# A nanobody against a bacterial plasmid stabilization protein

The surface covered by this nanobody lay across the helices and N-terminal strand of a bacterial plasmid stabilization system protein. The strand presented basic side chains and an accessible stretch of backbone, while the helices offered a hydrophobic patch bordered by polar and charged groups, several of them aspartates.

Target sequence: MKIRFLKPAQAEVDDAVLWYDSQSFGLGTQFLDDLDRAVRRIVSYPLSCPAIEPNLRRCLLSRFPYGLIYGVGADTIIVVAVSHLHREPRYWINRILNEGK

Starting nanobody sequence: AVQLQASGGGFVQPGGSLRLSCAASGFTFDDYVIGWFRQAPGKEREFVSAIRIKYGKTYYADSVKGRFTISRDNSKNTVYLQMNSLRAEDTATYYCAATDDWDPLGPRDYDYWGQGTQVTVSS

Computed backbone of the complex, before any changes:
């Protein structure tokens, strides 16, 4: 099953990597490792993470305070956000309405 | 059009080294993962290594960890696979592939494929 990140979600990964690398050498790589583990869990078990909206689920990273917000399609998983847990809830909700066309 | 050109295969004795190259064109290099896969006769195509170009993040199959090193040269839009301590079981046709999908490990997740280059490890 393919997994794709919407461009705003990709930008959130970029920003997180930049931020963590500015805090300590190698920390951005550790963030990417944690993200990769979450991606592999989603691809292996797409329905295992809790639903947070009618077609969106959230998979938490284990070491970093982020969640992957994703939807499961027929043959593709779409990550709509890589959300810091302290950001305004549901700030990403319109990404599906705007990007899913 | 997206094009990938793999090169650098050949014959080598066990314990030897080879460097494969994958030259890419027709897309924004930083937006992609470039991966190496291999297929031996009678076996399924298997993942070898990949690099997420934007971050330089590398991935390796367990069977090649510590022996193979993937790297990039963004000025040449080229990915290299340095293969050291080669073994008979590394004999295969090696393919490079590209995807803008996040998951680097599955061949179904790669959209563009280069032609293969043969690596033969034999005494």
């Amino acid at each position: 099953m393919k997994i794709r990140f919407l461009k705003p979600a990709q930008a959130e990964v970029d920003d997180a990597v930049l931020w963590y690398d500015s805090q300590s050498f190698g920390l951005g790589t550790q963030f990417l490792d944690d993200l990769d583990r979450a991606v592999r869990r989603i691809v292996s078990y797409p329905l295992s993470c809790p639903a947070i909206e009618p077609n969106l689920r959230r998979c938490l990273l284990s070491r970093f305070p982020y969640g992957l917000i994703y939807g499961v399609g027929a043959d593709t998983i779409i990550v709509v956000a890589v959300s810091h847990l302290h950001r305004e809830p549901r700030y990403w909700i319109n990404r599906i309405l705007n990007e899913g066309k | 059009a997206v094009q990938l050109q793999a090169s650098g295969g050949g014959f080598v004795q066990p314990g030897g080294s080879l460097r494969l190259s994958c030259a890419a064109s027709g897309f924004t290099f930083d937006d992609y993962v470039i991966g190496w896969f291999r297929q031996a006769p009678g076996k399924e195509r298997e993942f070898v290594s990949a690099i997420r170009i934007k971050y330089g993040k590398t991935y390796y199959a367990d069977s090649v960890k510590g022996r193979f090193t993937i790297s990039r040269d963004n000025s040449k839009n080229t990915v290299y696979l340095q293969m050291n301590s080669l073994r008979a079981e590394d004999t295969a046709t090696y393919y490079c592939a590209a995807t803008d999908d996040w998951d680097p490990l599955g061949p179904r997740d790669y959209d563009y494929w280069g032609q293969g280059t043969q690596v033969t490890v034999s005494s």

All structures and binding outcomes described here were computed predictions, not measurements. Residues were numbered sequentially along each chain rather than by an antibody convention.

The starting nanobody reached the target through CDR2 and CDR3. In CDR2, Lys54 paired with target Asp14, Tyr55 lay against target Val13, Asp14, Val17 and Leu32, Lys57 paired with target Asp33 and Asp36, and Tyr59 hydrogen-bonded to that same Asp36. In CDR3, Asp101 and Trp102 hydrogen-bonded to the backbone of target Ile3, the tryptophan ring sat among hydrophobic side chains, and Asp111 paired with target Lys2. Each mutant was made from, and compared with, the best design up to that point, called the parent.

## Tyr59Arg and Arg108Ser

Together, Tyr59Arg and Arg108Ser had essentially no effect on predicted binding, and the parent was kept. Arg59 gave up the tyrosine's hydrogen bond and packing with target Asp36, while Ser108 lost only a glancing contact with target Met1 and Lys2. A new salt bridge between nanobody Asp31 and target Lys7 may have offset the losses.

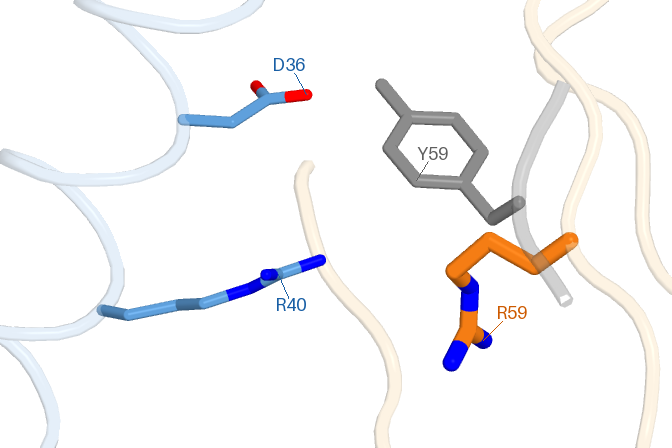
Tyr59Arg beside target Asp36 and Arg40, with the old side chain in gray, the new one in orange and target residues in blue. Dashes in these pictures mark polar contacts in a single prediction; only those that persist from model to model count as bonds in the text.

## Asp101Ser and Arg108Lys

Asp101Ser with Arg108Lys was predicted to make the nanobody bind better, and this mutant became the parent. Ser101 preserved the hydrogen bond to the backbone of target Ile3 with a smaller, neutral side chain, and Lys108 remained peripheral. Nearby, nanobody Asp109 settled against target Lys2 and nanobody Asp111 gained a salt bridge to target Arg4. CDR3 may have fitted the basic strand better, although neither change could be credited alone.

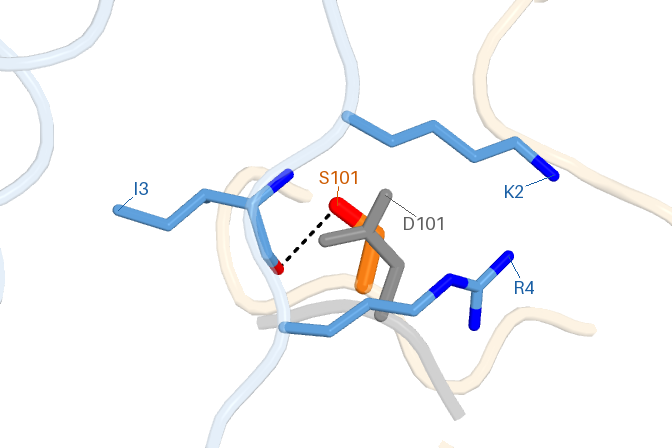
Asp101Ser beside target Lys2, Ile3 and Arg4.

## Asp100Phe and Leu105Gln

Asp100Phe and Leu105Gln destabilized the modelled complex and were dropped. In the parent, Asp100 formed a salt bridge with target Arg4, and Leu105 rested against target Arg40. Their replacements only grazed the target, so the loss of either the charge pair or the nonpolar packing could have been responsible.

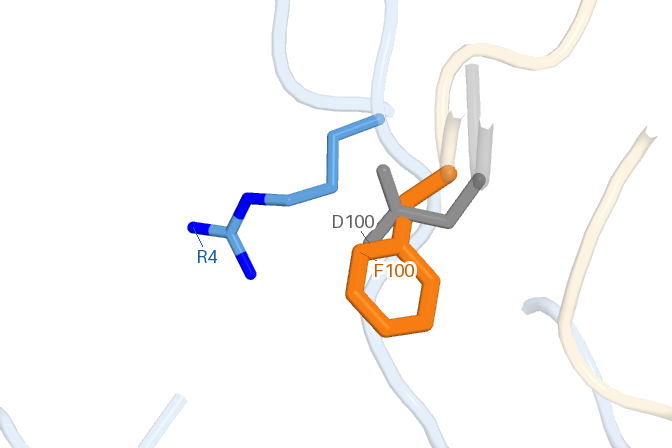
Asp100Phe beside target Arg4.

## Lys57Phe and Asp103Val

The predicted effect of Lys57Phe with Asp103Val was strongly unfavorable, and the parent stood. Lys57 had formed salt bridges with target Asp33 and Asp36, whereas Asp103 had only brushed the target. The mutant could not be placed reliably, leaving its contacts unknown. One plausible cost was that a phenyl ring offered those carboxylates neither a positive charge nor a hydrogen-bond donor.

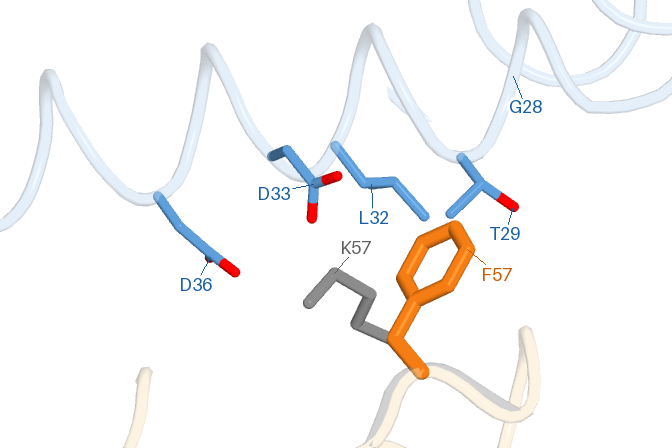
Lys57Phe, superimposed on the parent's pose, near target Thr29, Leu32, Asp33 and Asp36.

## Asp100Tyr and Trp102Val

With Asp100Tyr and Trp102Val, the nanobody was predicted to bind far worse, and neither change was kept. Trp102 had spanned strand and helices, bonding backbone to backbone with target Ile3 and packing against target Phe5, Gln10, Val13 and Leu35. No dependable binding arrangement emerged for the mutant. Valine was probably too small to replace the indole, and tyrosine lacked the charge with which Asp100 had engaged target Arg4.

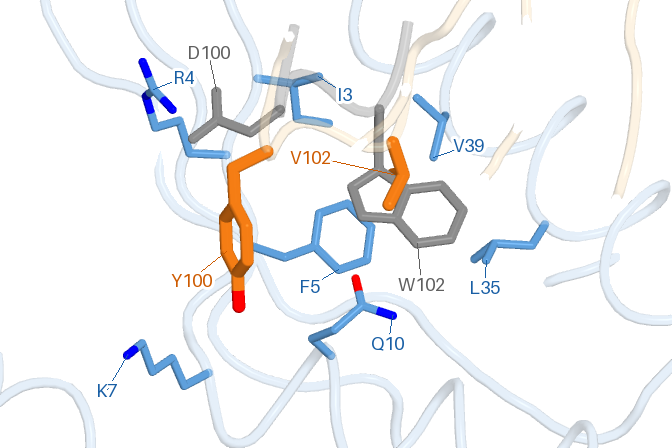
Trp102Val and Asp100Tyr amid target residues including Ile3, Arg4, Phe5, Gln10 and Leu35.

## Asp100Asn and Lys108Arg

Asp100Asn and Lys108Arg left the computed stability of the complex about the same, so the parent remained. Asn100 exchanged the salt bridge to target Arg4 for light contact with the strand, and Arg108 found no lasting partner. Nanobody Asp111 also lost its bridge to target Arg4. These charge pairs therefore seemed dispensable here, at least with a polar residue of similar size at position 100.

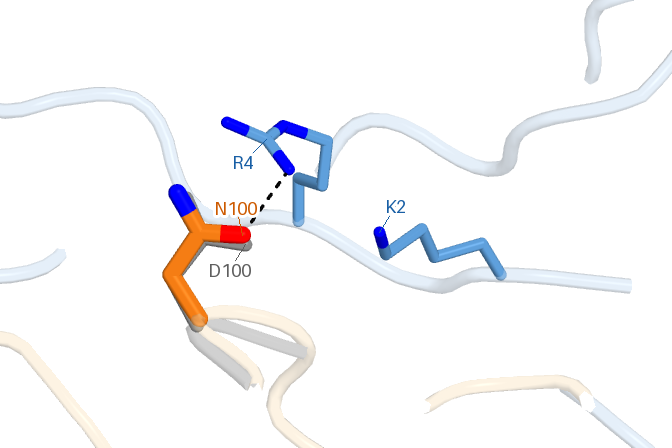
Asp100Asn beside target Lys2 and Arg4.

## Trp102Leu and Asp109Gly

Trp102Leu with Asp109Gly had an unfavorable effect on predicted binding and was set aside. Leu102 still packed against target Phe5, but lost the tryptophan's contacts with target Gln10, Val13 and Leu35 and its backbone bond to Ile3. Gly109 gave up the packing against target Lys2. Hydrophobicity alone appeared insufficient at position 102, though the glycine may have shared the blame.

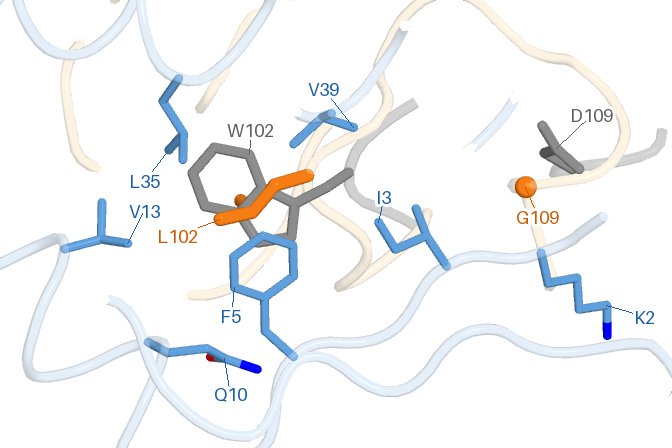
Trp102Leu and Asp109Gly amid target residues including Lys2, Ile3, Phe5, Val13 and Leu35.

## Asp111Gly

Asp111Gly alone was predicted to weaken binding, and the aspartate was retained. Its carboxylate had paired with both Lys2 and Arg4 of the target, while glycine engaged neither. Nanobody Asp100 and Asp109 also lost contacts with those residues, suggesting that Asp111 helped to hold this acidic part of CDR3 against the basic strand.

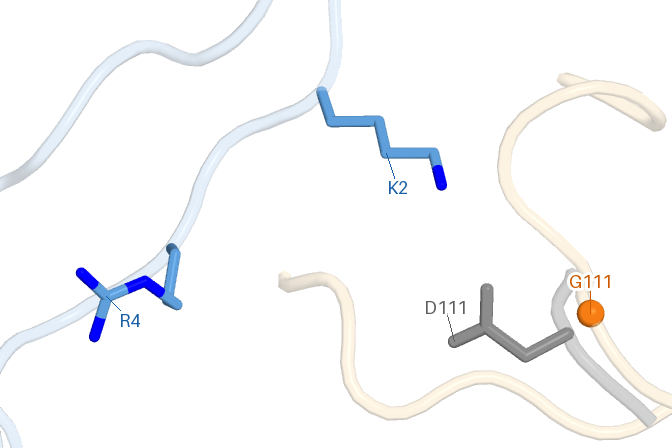
Asp111Gly beside target Lys2 and Arg4.

## Gly106Glu

Gly106Glu stabilized the modelled complex and was carried into the new parent. Neither residue made a persistent contact with the target, so direct interactions did not explain the gain. Elsewhere, nanobody Asp100 gained a salt bridge to target Lys2, nanobody Asp111 lost one to target Arg4, and nanobody Trp102 switched a hydrogen bond from target Gln10 to Asp36. Glutamate may have restricted the loop's flexibility or added longer-range attraction to the target's basic residues.

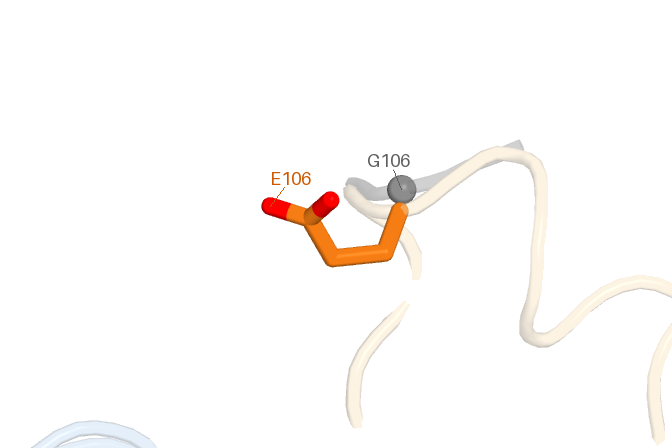
Gly106Glu, with no target residue near enough to be shown.

## Tyr59Asp and Ser101Gln

The computed effect of Tyr59Asp and Ser101Gln on binding was severely unfavorable, and both were discarded. Asp59 exchanged the tyrosine's contacts with target Asp36 for a salt bridge to target Arg40. Gln101 lost the hydrogen bond to the backbone of target Ile3, and nanobody Asp100, Asp109 and Asp111 all lost their interactions with target Lys2. The longer glutamine may have pushed CDR3 off the strand, although its effect was not isolated.

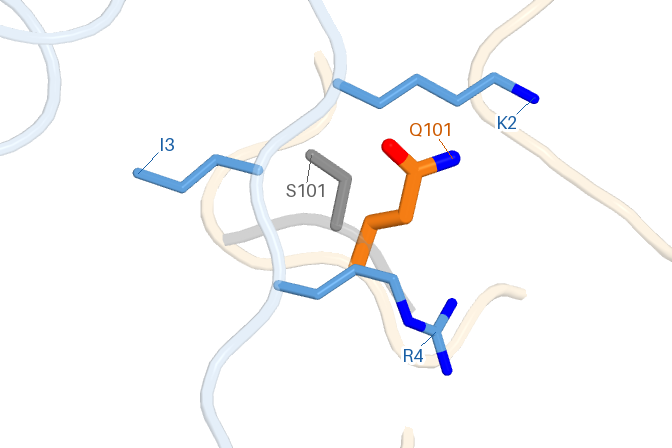
Ser101Gln beside target Lys2, Ile3 and Arg4.

## Asp100Asn and Asp109Tyr

The mutant carrying Asp100Asn and Asp109Tyr was expected to bind worse and did not replace the parent. Tyr109 packed against target Met1 as well as Lys2 and hydrogen-bonded to the Met1 backbone, but Asn100 lost salt bridges to target Lys2 and Arg4. Since asparagine had been tolerated earlier, either the aspartate mattered more now that it also engaged Lys2, or the tyrosine carried a cost that its contacts did not reveal.

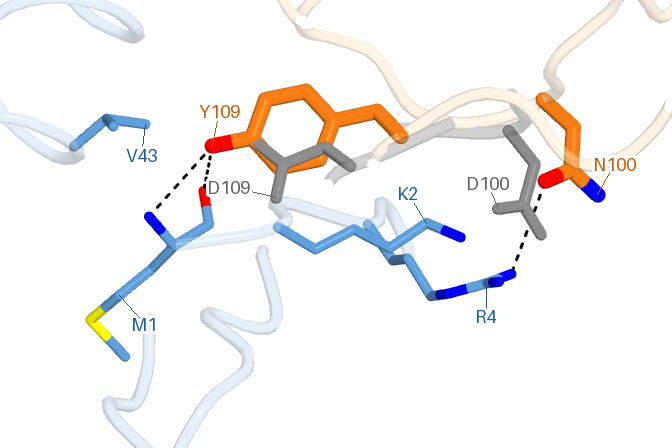
Asp109Tyr and Asp100Asn near target Met1, Lys2, Arg4 and Val43.

## Tyr59Arg

On its own, Tyr59Arg greatly destabilized the predicted complex and was rejected. It removed the hydrogen bond and packing with target Asp36 and placed a positive charge close to target Arg40, making repulsion a likely cause. The same change had been tolerated alongside Arg108Ser in the starting design, where that close approach was not seen, so the penalty apparently depended on the surrounding sequence and pose.

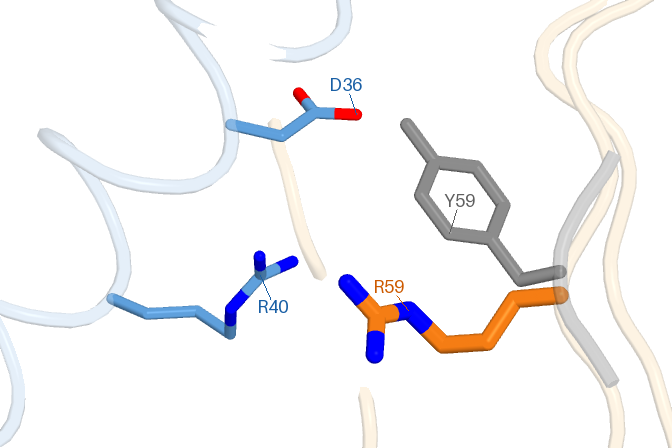
Tyr59Arg beside target Asp36 and Arg40.

## Lys54Arg and Lys57Tyr

Lys54Arg and Lys57Tyr had a favorable effect on predicted binding, and the mutant became the parent. Arg54 kept the salt bridge to target Asp14 and added packing against it and target Gln10. Tyr57 replaced the lysine's salt bridges with a hydrogen bond to target Asp33 while lying across target Leu32, Asp33 and Asp36. Broader packing at either position may have outweighed the accompanying loss of hydrogen bonds from nanobody Tyr59 and Trp102 to target Asp36. Unlike the earlier phenylalanine, tyrosine offered the acidic surface a hydroxyl, but the two mutants also differed elsewhere.

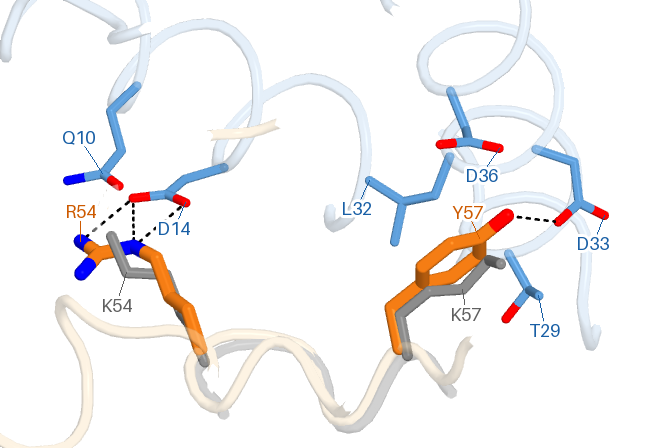
Lys57Tyr and Lys54Arg near target Gln10, Asp14, Leu32, Asp33 and Asp36.

## Tyr57Val and Tyr59Val

Tyr57Val with Tyr59Val was predicted to make the nanobody bind worse, so both tyrosines stayed. Val57 lost the hydrogen bond to target Asp33 and scarcely reached target Leu32 and Asp36. Position 59 made only marginal contact before and after, which pointed to the short, nonpolar side chain at 57 as the likelier cause.

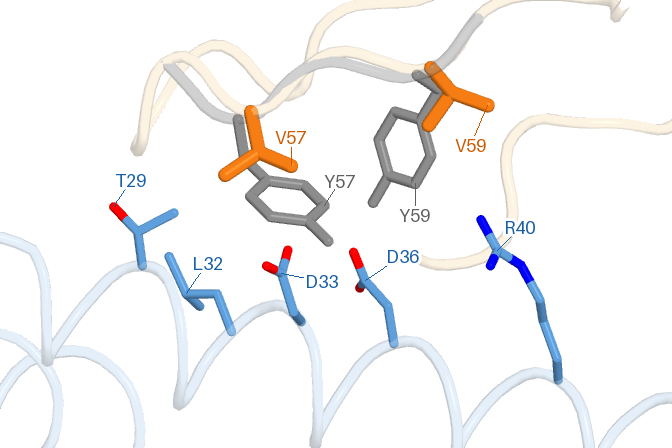
Tyr57Val and Tyr59Val near target Leu32, Asp33, Asp36 and Arg40.

## Arg54Glu and Thr99Val

Arg54Glu and Thr99Val sharply destabilized the modelled complex and were not retained. Arg54 had paired with target Asp14, whereas Thr99 had only skimmed target Lys2. The mutant's position on the target was too uncertain to assign contacts, but in the parent's arrangement glutamate would probably have set one carboxylate against another.

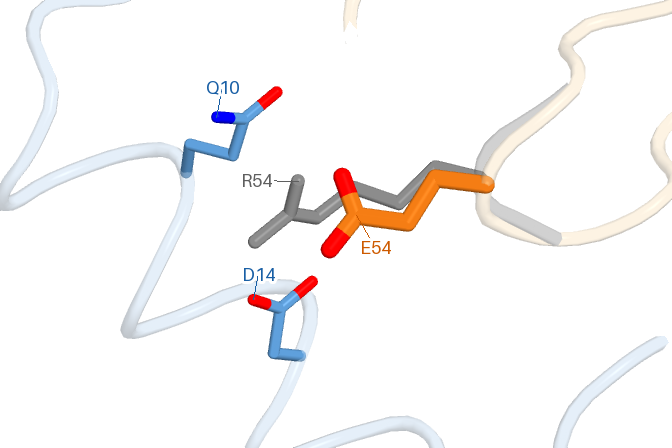
Arg54Glu, superimposed on the parent's pose, beside target Gln10 and Asp14.

## Arg54Asn and Ser101Leu

The predicted effect of Arg54Asn with Ser101Leu was strongly unfavorable, and the parent was kept. Asn54 reduced the salt bridge and packing at target Asp14 to a hydrogen bond. Leu101 packed against target Lys2 and Arg4 but lost the bond to the Ile3 backbone, while nanobody Asp100 and Asp109 lost their hold on target Lys2. As with glutamine, a larger residue at 101 coincided with disruption along the strand, though either change could have contributed.

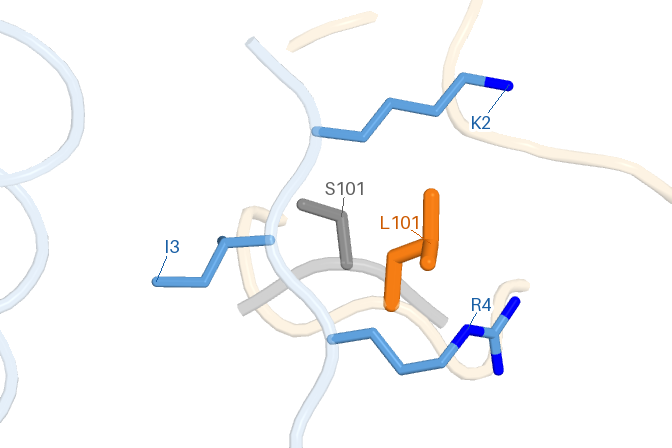
Ser101Leu beside target Lys2, Ile3 and Arg4.

## The resulting nanobody

The best design carried Lys54Arg, Lys57Tyr, Asp101Ser, Gly106Glu and Arg108Lys. It was predicted to bind far better than the starting nanobody, and its interface was modelled with confidence.

Final nanobody sequence: AVQLQASGGGFVQPGGSLRLSCAASGFTFDDYVIGWFRQAPGKEREFVSAIRIRYGYTYYADSVKGRFTISRDNSKNTVYLQMNSLRAEDTATYYCAATDSWDPLEPKDYDYWGQGTQVTVSS

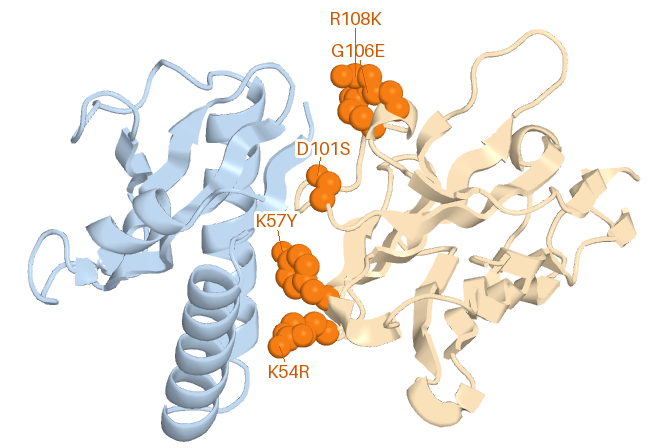
The final complex, with the target in pale blue, the nanobody in pale orange and the side chains that differed from the start as orange spheres.

## What the target asked of a binder

Along the target's strand, the predictions favored a small hydrogen-bonding residue at nanobody position 101 and a tryptophan at 102, both bonded to the backbone of target Ile3, with the indole reaching target Phe5, Val13 and Leu35. They also favored acidic side chains facing target Lys2 and Arg4, most clearly at 111 and less certainly at 100 and 109. Glutamate was preferred to glycine at 106 despite making no stable contact.

Over the helices, they favored long or aromatic side chains that combined packing with a polar group: arginine at 54 for target Asp14, together with tyrosine at 57 for target Leu32, Asp33 and Asp36. Nanobody Tyr55 covered hydrophobic surface in both the starting and final designs, but was never varied.

The predictions argued against glycine at 111 and against a positive charge at 59 when it approached target Arg40. On the less direct evidence of paired changes, they also disfavored bulky residues at 100 or 101, smaller aliphatic residues at 102, loss of the positive charge at 54, and purely nonpolar side chains at 57.